# A nanobody on the helical surface of a DUF7674 protein

The surface this nanobody covers is built mostly from helices, with short stretches of loop, and it mixes aromatic side chains with charged ones. It belongs to a DUF7674 domain-containing protein from the PVC group, and the sequence shown may be a single domain of it. All structures and outcomes here are computational predictions, with no binding measurements behind them.

Target sequence: MSAWRREALKRLPECKRTIEEVDNPMALWTELLGKCEEAYTTSKEDMIRRFYEFAWWCWKSQSDDVRTAVACAFYEHLPRNPKMRRDLPRRFGRETFEELREVFCYLLSLQEAAEFDREYLEAEREFVRRTWRRAD

Starting nanobody: QVQLQESGGGLVQAGGSLRLSCAASGTTEFIRGRGWYRQAPGKEREFVATILSGGGTDYADSVKGRFTISRDNAKNTVYLQMNSLKPEDTAVYYCAVQLMFGGGTLYWGQGTQVTVSS

Predicted structure:
């Protein structure tokens, strides 16, 4: 069993059938994007967290196939899904956003990328402030 | 899963200093930010200081200039150096971390008591 399949089964047991049926990392992430979108629609916060944790594991992989799959079939699509786009500043720190910026913007026009970047940084600042600083 | 252990609390006279430590264990590679809160008896928990993954720091106005937050990433530990302590600094001090990907949830330590006598 491939390392990516073993890791996916460990982190996302709810997706077992999907993980077992796909033949390669690109097919995996094509299916998992849809499952992650469903998790947003049904507000399954713990599952959303584990999608991002697994995506990050794939992104740091030494396997080009695994890394390319998560970039092309998952990360690149997130800014074009309104719910996920608004949520990204809550999921990534500044350094990890900087590392993924080109990937997030790959499918965006120059102007769309500029808007996304401003929106992200502004929302991240507000999110950090609200998370750590409370009235009183 | 992340676990936090505070240490370094105790009794100190006004004007004195203490250094709090918070060691993190578990899935520490996802820590986005670390910070300190405190709660005095009968009061709401309040923000003290935070240090983010990029190194930026922020402080509550009541501690600015007296407290310093710092970190040692190799030891997965955050510190709070508390100088010029006042009786109103008396509280249980809680370490908190924010994990990447978790949508803003803070994870808390058990707390350590700091008592500043006049």
């Amino acid at each position: 069993m491939s390392a990516w399949r073993r890791e996916a089964l460990k982190r996302l047991p709810e997706c077992k059938r999907t993980i077992e049926e796909v033949d390669n990392p690109m097919a995996l992430w094509t299916e998992l994007l849809g499952k992650c979108e469903e998790a947003y629609t049904t507000s399954k916060e713990d599952m959303i967290r584990r999608f991002y944790e697994f995506a990050w594991w794939c992104w740091k992989s030494q396997s080009d196939d695994v890394r390319t799959a998560v970039a092309c079939a998952f990360y690149e699509h997130l800014p074009r899904n309104p719910k996920m786009r608004r949520d990204l500043p809550r999921r990534f720190g500044r350094e990890t956003f900087e590392e993924l910026r080109e990937v997030f913007c790959y499918l965006l026009s120059l102007q769309e990328a500029a808007e996304f970047d401003r929106e992200y940084l502004e929302a991240e600042r507000e999110f950090v402030r609200r998370t750590w600083r409370r009235a009183d | 899963q992340v676990q936090l252990q505070e240490s370094g609390g105790g009794l100190v006279q006004a004007g004195g200093s203490l250094r709090l430590s918070c060691a993190a264990s578990g899935t520490t590679e996802f820590i986005r930010g670390r910070g300190w809160y405190r709660q005095a008896p009968g009061k709401e928990r309040e923000f003290v200081a935070t240090i983010l993954s990029g190194g930026g720091t922020d402080y509550a106005d009541s501690v600015k200039g007296r407290f310093t937050i710092s970190r040692d990433n190799a030891k997965n530990t955050v510190y709070l150096q508390m100088n010029s302590l006042k009786p109103e600094d008396t509280a249980v001090y809680y370490c908190a971390v924010q994990l990447m990907f978790g949508g803003g949830t803070l994870y808390w330590g058990q707390g350590t008591q700091v008592t500043v006598s006049s």

Numbering runs sequentially along each chain and follows no antibody scheme. At the start, the binder's CDR3 loop reaches the target's Tyr52, Glu53 and Trp56, and both CDR1 and CDR3 meet the target stretch from Pro89 to Gly93. Binder framework, CDR2 and CDR3 residues gather around target Trp132 and Arg133. Every swap is made in the binder, and each variant is compared with the baseline, the best design up to that point.

## The middle of CDR3

What does p.Phe101Tyr do in CDR3? The variant ranks far worse. In the baseline, binder Phe101 rests against target Tyr52, Glu53, Trp56, Arg91 and Phe92, while its backbone hydrogen-bonds to Arg91. With tyrosine, no reliable pose emerges. The only addition is a hydroxyl, so the pocket may lack the room or the polar partner it needs.

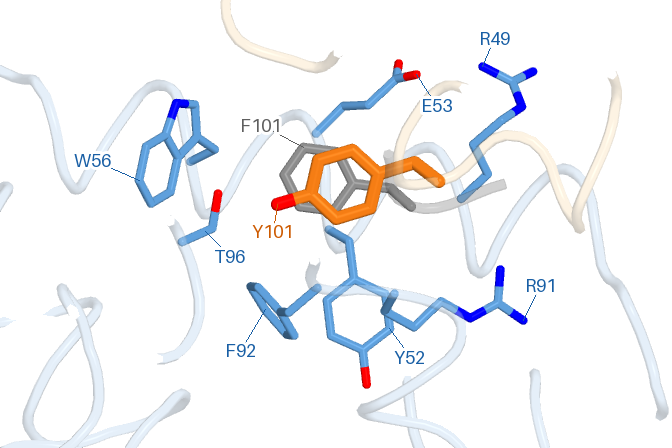
The p.Phe101Tyr swap near target Tyr52, Glu53, Trp56 and Phe92, with the old side chain gray, the new one orange and target residues blue. Here and below, any dashes link polar atoms that lie close in one sampled model; only those that persist from model to model count as bonds in the text.

How does p.Phe101Leu fare at the same position? Predicted affinity is much lower, and the complex cannot be placed with confidence. Leucine is hydrophobic too, but it is smaller and branched, and probably cannot cover the target's aromatic side chains as a flat ring does.

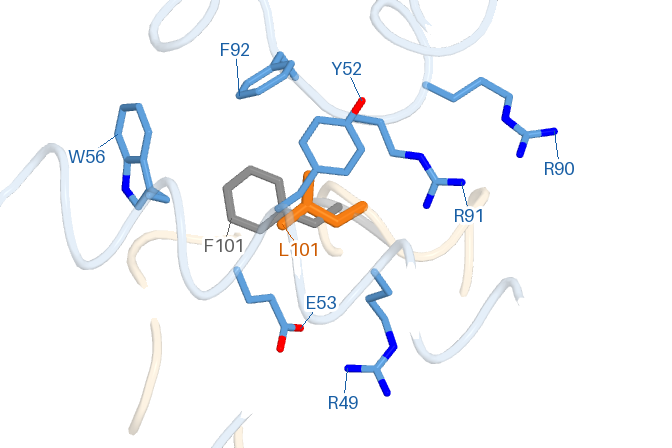
The p.Phe101Leu swap beside target Tyr52, Trp56, Arg91 and Phe92.

What happens when CDR1 and CDR3 change together in p.Arg32Tyr/p.Phe101Leu? This variant also ranks far worse. Binder Arg32 normally hydrogen-bonds to the backbone of target Pro89, Arg90 and Phe92, lies against Phe92, Gly93 and Phe127, and forms a salt bridge with Glu124. No dependable pose remains, but the leucine alone has that effect, so the tyrosine's share is unknown.

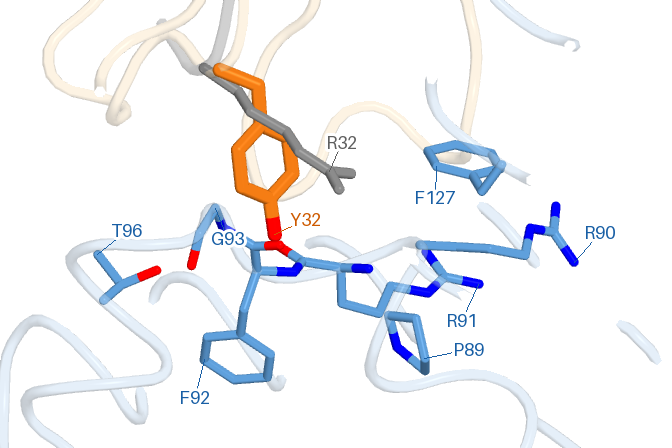
The p.Arg32Tyr swap, laid onto the earlier design's pose, near target Pro89, Arg90, Phe92 and Phe127.

What comes of p.Gly103Ser, a little further along CDR3? Predicted affinity is much higher, and this variant becomes the baseline. Binder Gly103 makes a backbone hydrogen bond to target Arg90, whereas Ser103 makes one to target Glu45. Binder Gln98 gains a hydrogen bond to target Thr131, binder Met100 settles against target Phe92, and the backbone of binder Gly102 bonds to target Arg91. Binder Arg32 loses its salt bridge.

Serine allows fewer backbone shapes than glycine, so it may steer the loop into a better fit. That would explain why the new contacts are spread along CDR3.

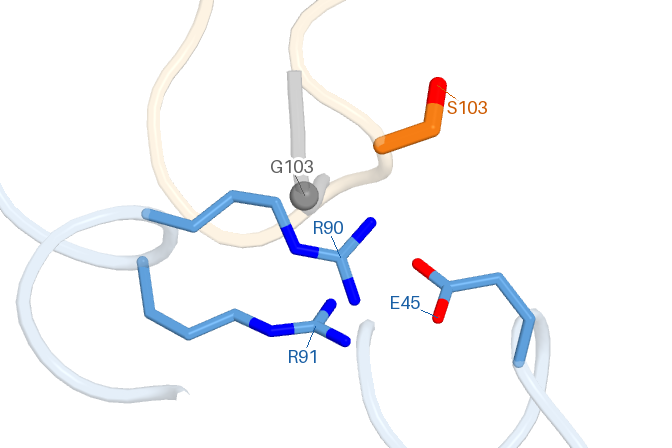
The p.Gly103Ser swap with target Glu45, Arg90 and Arg91.

## CDR1 and the flank of CDR3

How does the design respond to p.Arg34Leu in CDR1? It ranks better, and the swap is carried forward. Arginine and leucine alike only graze target Trp132, so direct contact does not explain the gain. The salt bridge between binder Arg32 and target Glu124 returns, which suggests an indirect effect on how CDR1 sits.

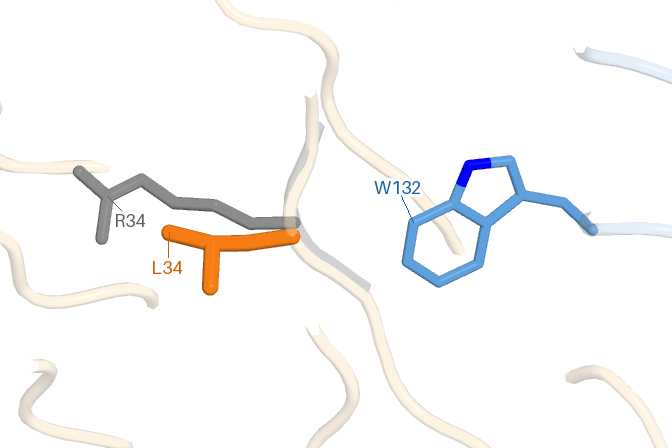
The p.Arg34Leu swap near target Trp132.

What about p.Phe30Leu/p.Leu106Lys, with a swap each in CDR1 and CDR3? Predicted affinity is higher, and both swaps join the baseline. Binder Phe30 lies against target Glu53, while Leu30 lies against target Trp56, a more natural partner for a hydrocarbon side chain. Binder Leu106 touches target Thr131 and Trp132. Lys106 keeps the tryptophan contact and hydrogen-bonds to the Thr131 backbone, as suits a long nonpolar stem with a charged tip.

Binder Met100 also reaches target Gly93, and binder Ser103 leans on target Glu45. Against this, binder Arg32 loses its bond to the target's Phe92 backbone and its contact with Gly93, and binder Glu29 comes close to the like charge of target Glu53. Neither swap is tested alone, so the credit stays with the pair.

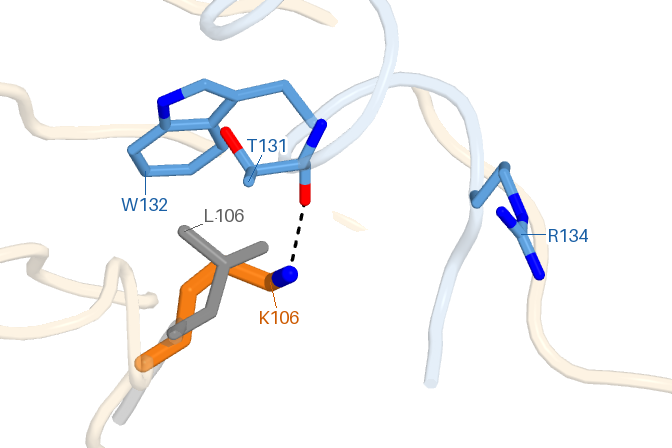
The p.Leu106Lys swap beside target Thr131, Trp132 and Arg134.

## Around the target's Arg90 and Phe92

What follows from p.Phe101Arg/p.Gly102Arg in CDR3? The variant ranks far worse and has no credible pose. Binder Phe101 normally fills the aromatic pocket, while Gly102 just brushes target Glu45, Arg49, Arg90 and Arg91. Long, positive side chains plausibly crowd this spot and repel the target's arginines, though the effects of the two swaps cannot be separated.

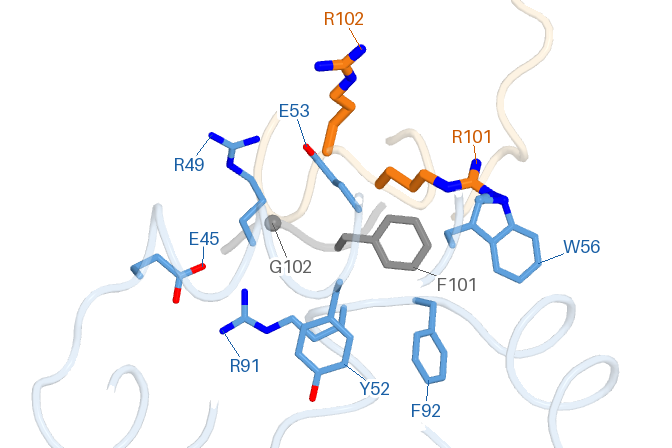
The p.Phe101Arg/p.Gly102Arg swaps among target Glu45, Arg49, Tyr52, Trp56 and Arg91.

Where does p.Arg32Ile, in CDR1, leave the design? Its predicted affinity is much lower, and its placement is uncertain. In the baseline, binder Arg32 hydrogen-bonds to the backbone of target Pro89 and Arg90, pairs with Glu124 and rests on Phe127. Isoleucine is short and uncharged, and its side chain donates no hydrogen bonds. Losing that whole network probably matters more than losing the salt bridge, which is absent from the highly ranked p.Gly103Ser variant too.

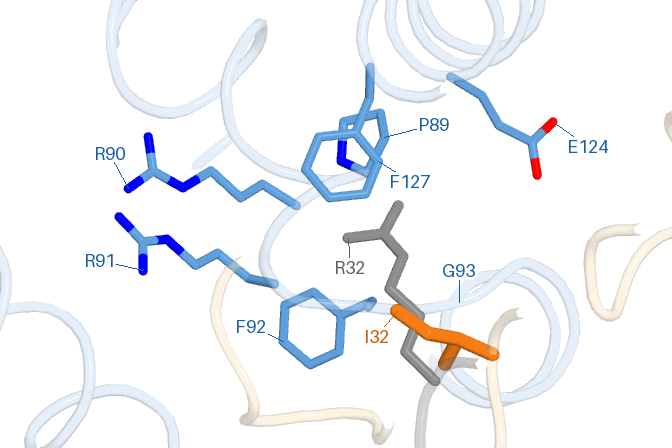
The p.Arg32Ile swap near target Pro89, Arg90, Glu124 and Phe127.

How does p.Phe101Leu behave in the present baseline? It ranks worse, although the drop is smaller than before and a pose survives. Binder Leu101 touches target Trp56, Phe92 and Thr96, but gives up Tyr52, Glu53 and the backbone bonds to Arg91. Binder Leu30 also leaves target Trp56. New hydrogen bonds, from binder Met100 to target Gly93 and from binder Tyr37 to target Arg134, apparently fail to compensate. The swaps adopted since the start may help the complex withstand a poorly filled pocket.

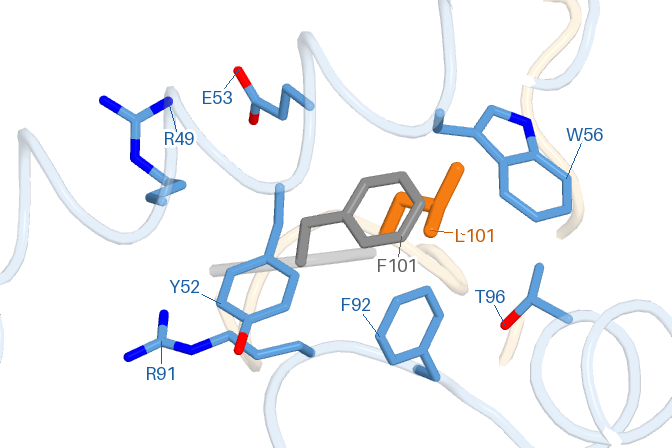
The p.Phe101Leu swap with target Tyr52, Glu53, Trp56, Phe92 and Thr96.

## The face that meets target Trp132

What is the effect of p.Gly35Tyr at the end of CDR1? Predicted affinity is far lower, with no trustworthy pose. Binder Gly35 makes only glancing contact with target Trp132, which nestles among binder Tyr37, Phe47, Thr50 and Ala96. Glycine probably leaves space for the tryptophan, and a tyrosine ring would compete for that space.

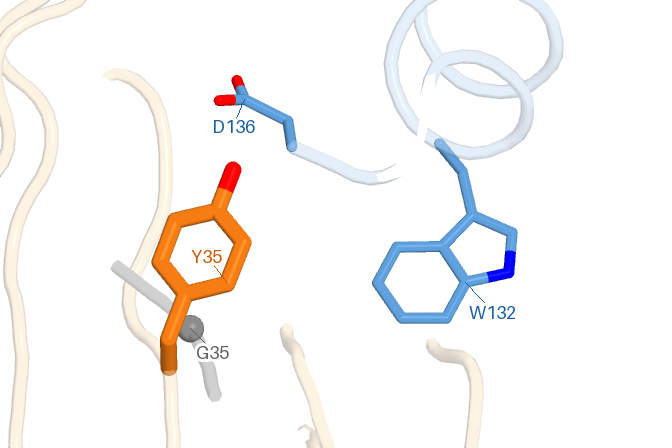
The p.Gly35Tyr swap near target Trp132 and Asp136.

How does p.Gln98Phe turn out near the base of CDR3? It ranks far worse. Binder Gln98 hydrogen-bonds to target Thr131 and Trp132 and lies against the latter, while Phe98 touches both without those bonds. Binder Tyr37 no longer rests on target Trp132, and binder Leu30 leaves target Trp56. Other contacts appear, including binder Leu52 on target Trp132, which suggests that the bulky ring shifts the tryptophan's seating.

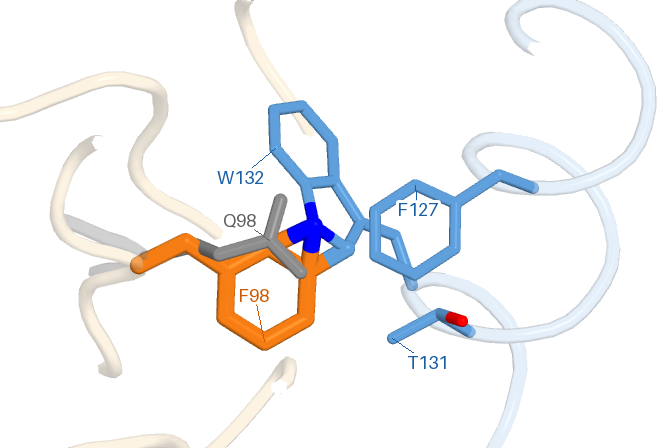
The p.Gln98Phe swap beside target Phe127, Thr131 and Trp132.

What does p.Leu52Val bring to CDR2? Predicted affinity is about the same, and the baseline keeps its leucine. Binder Leu52 sits against target Val128, whereas the shorter valine merely skims Val128 and Trp132. Binder Tyr37 and Lys106 gain hydrogen bonds to the backbone of target Arg134. Either these offset the loss or the Val128 contact contributes little.

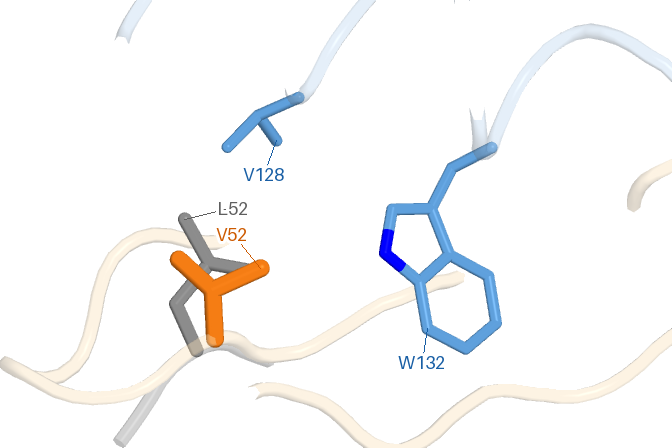
The p.Leu52Val swap near target Val128 and Trp132.

## Across CDR1 and CDR3

How does the CDR1 pair p.Glu29Thr/p.Arg32Val compare? It ranks far worse, and no pose can be trusted. Threonine removes the negative charge of binder Glu29 from beside target Glu53, which might relieve repulsion. Valine, however, cannot make the polar contacts of binder Arg32. The isoleucine result makes position 32 the likely cause, but the threonine's own effect remains unknown.

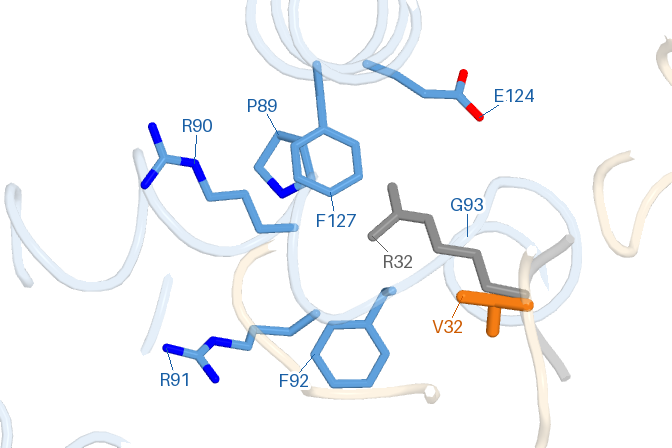
The p.Arg32Val swap near target Pro89, Arg90, Glu124 and Phe127.

What results from p.Phe101Leu/p.Gly102Ser in CDR3? Predicted affinity is much lower. Binder Leu101 retains only target Trp56, and Ser102 has no lasting contact where glycine brushes the target. Binder Ser103 leaves target Glu45, while binder Met100 loses target Phe92 and picks up Glu95. Leucine alone costs less in this baseline, so the serine seems to add harm, at least beside Leu101. The loop may need glycine's flexibility or small size here.

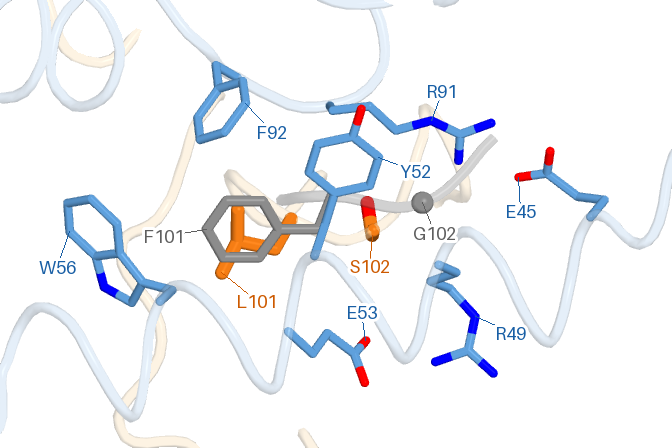
The p.Phe101Leu/p.Gly102Ser swaps with target Glu45, Arg49, Trp56, Arg91 and Phe92.

And what does p.Gln98Leu do in CDR3? The ranking is essentially unchanged, so the baseline stays. Binder Leu98 rests on target Thr131 and Trp132 without glutamine's hydrogen bonds. Binder Phe47, Asp58 and Tyr59 lose contact with target Arg133, while binder Arg32 regains target Phe92 and Gly93, and binder Tyr37 bonds to the backbone of target Arg134. Since leucine is tolerated, phenylalanine's penalty probably comes from bulk or shape more than from missing hydrogen bonds.

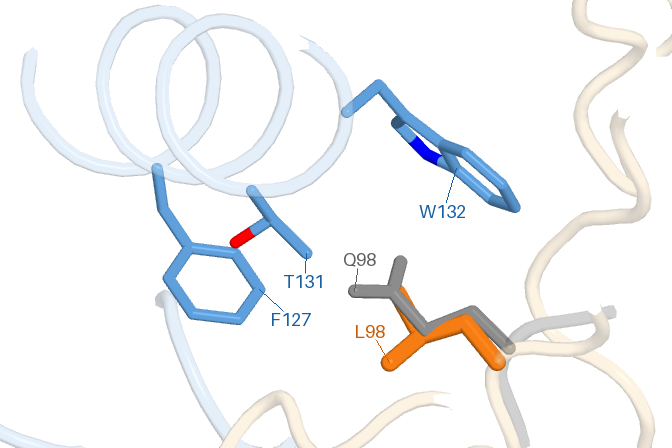
The p.Gln98Leu swap beside target Phe127, Thr131 and Trp132.

## The whole interface

The best design carries p.Phe30Leu/p.Arg34Leu/p.Gly103Ser/p.Leu106Lys. It ranks far better than the starting nanobody, and its interface is predicted with confidence.

Final nanobody: QVQLQESGGGLVQAGGSLRLSCAASGTTELIRGLGWYRQAPGKEREFVATILSGGGTDYADSVKGRFTISRDNAKNTVYLQMNSLKPEDTAVYYCAVQLMFGSGTKYWGQGTQVTVSS

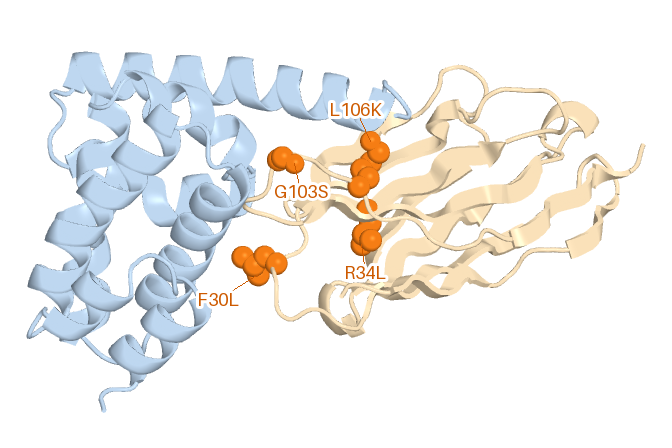
The final complex, with the target pale blue, the binder pale orange and the side chains that differ from the start as orange spheres.

The predictions favor phenylalanine at binder position 101, in the pocket formed by target Tyr52, Glu53, Trp56 and Phe92. They favor arginine at binder position 32, reaching the target's Pro89 and Arg90 backbone and Glu124. Around target Trp132, they favor open space at binder position 35 and a medium-sized side chain, glutamine or leucine, at 98.

Elsewhere on the binder, the preferred residues are glycine at 102, serine at 103 and leucine at 34, with Leu30 and Lys106 supported only as a pair. Position 52 accepts leucine or valine. The models argue against tyrosine or leucine at 101, paired arginines at 101 and 102, short hydrophobic side chains at 32, and aromatic rings at 35 or 98 that could crowd the target's tryptophan.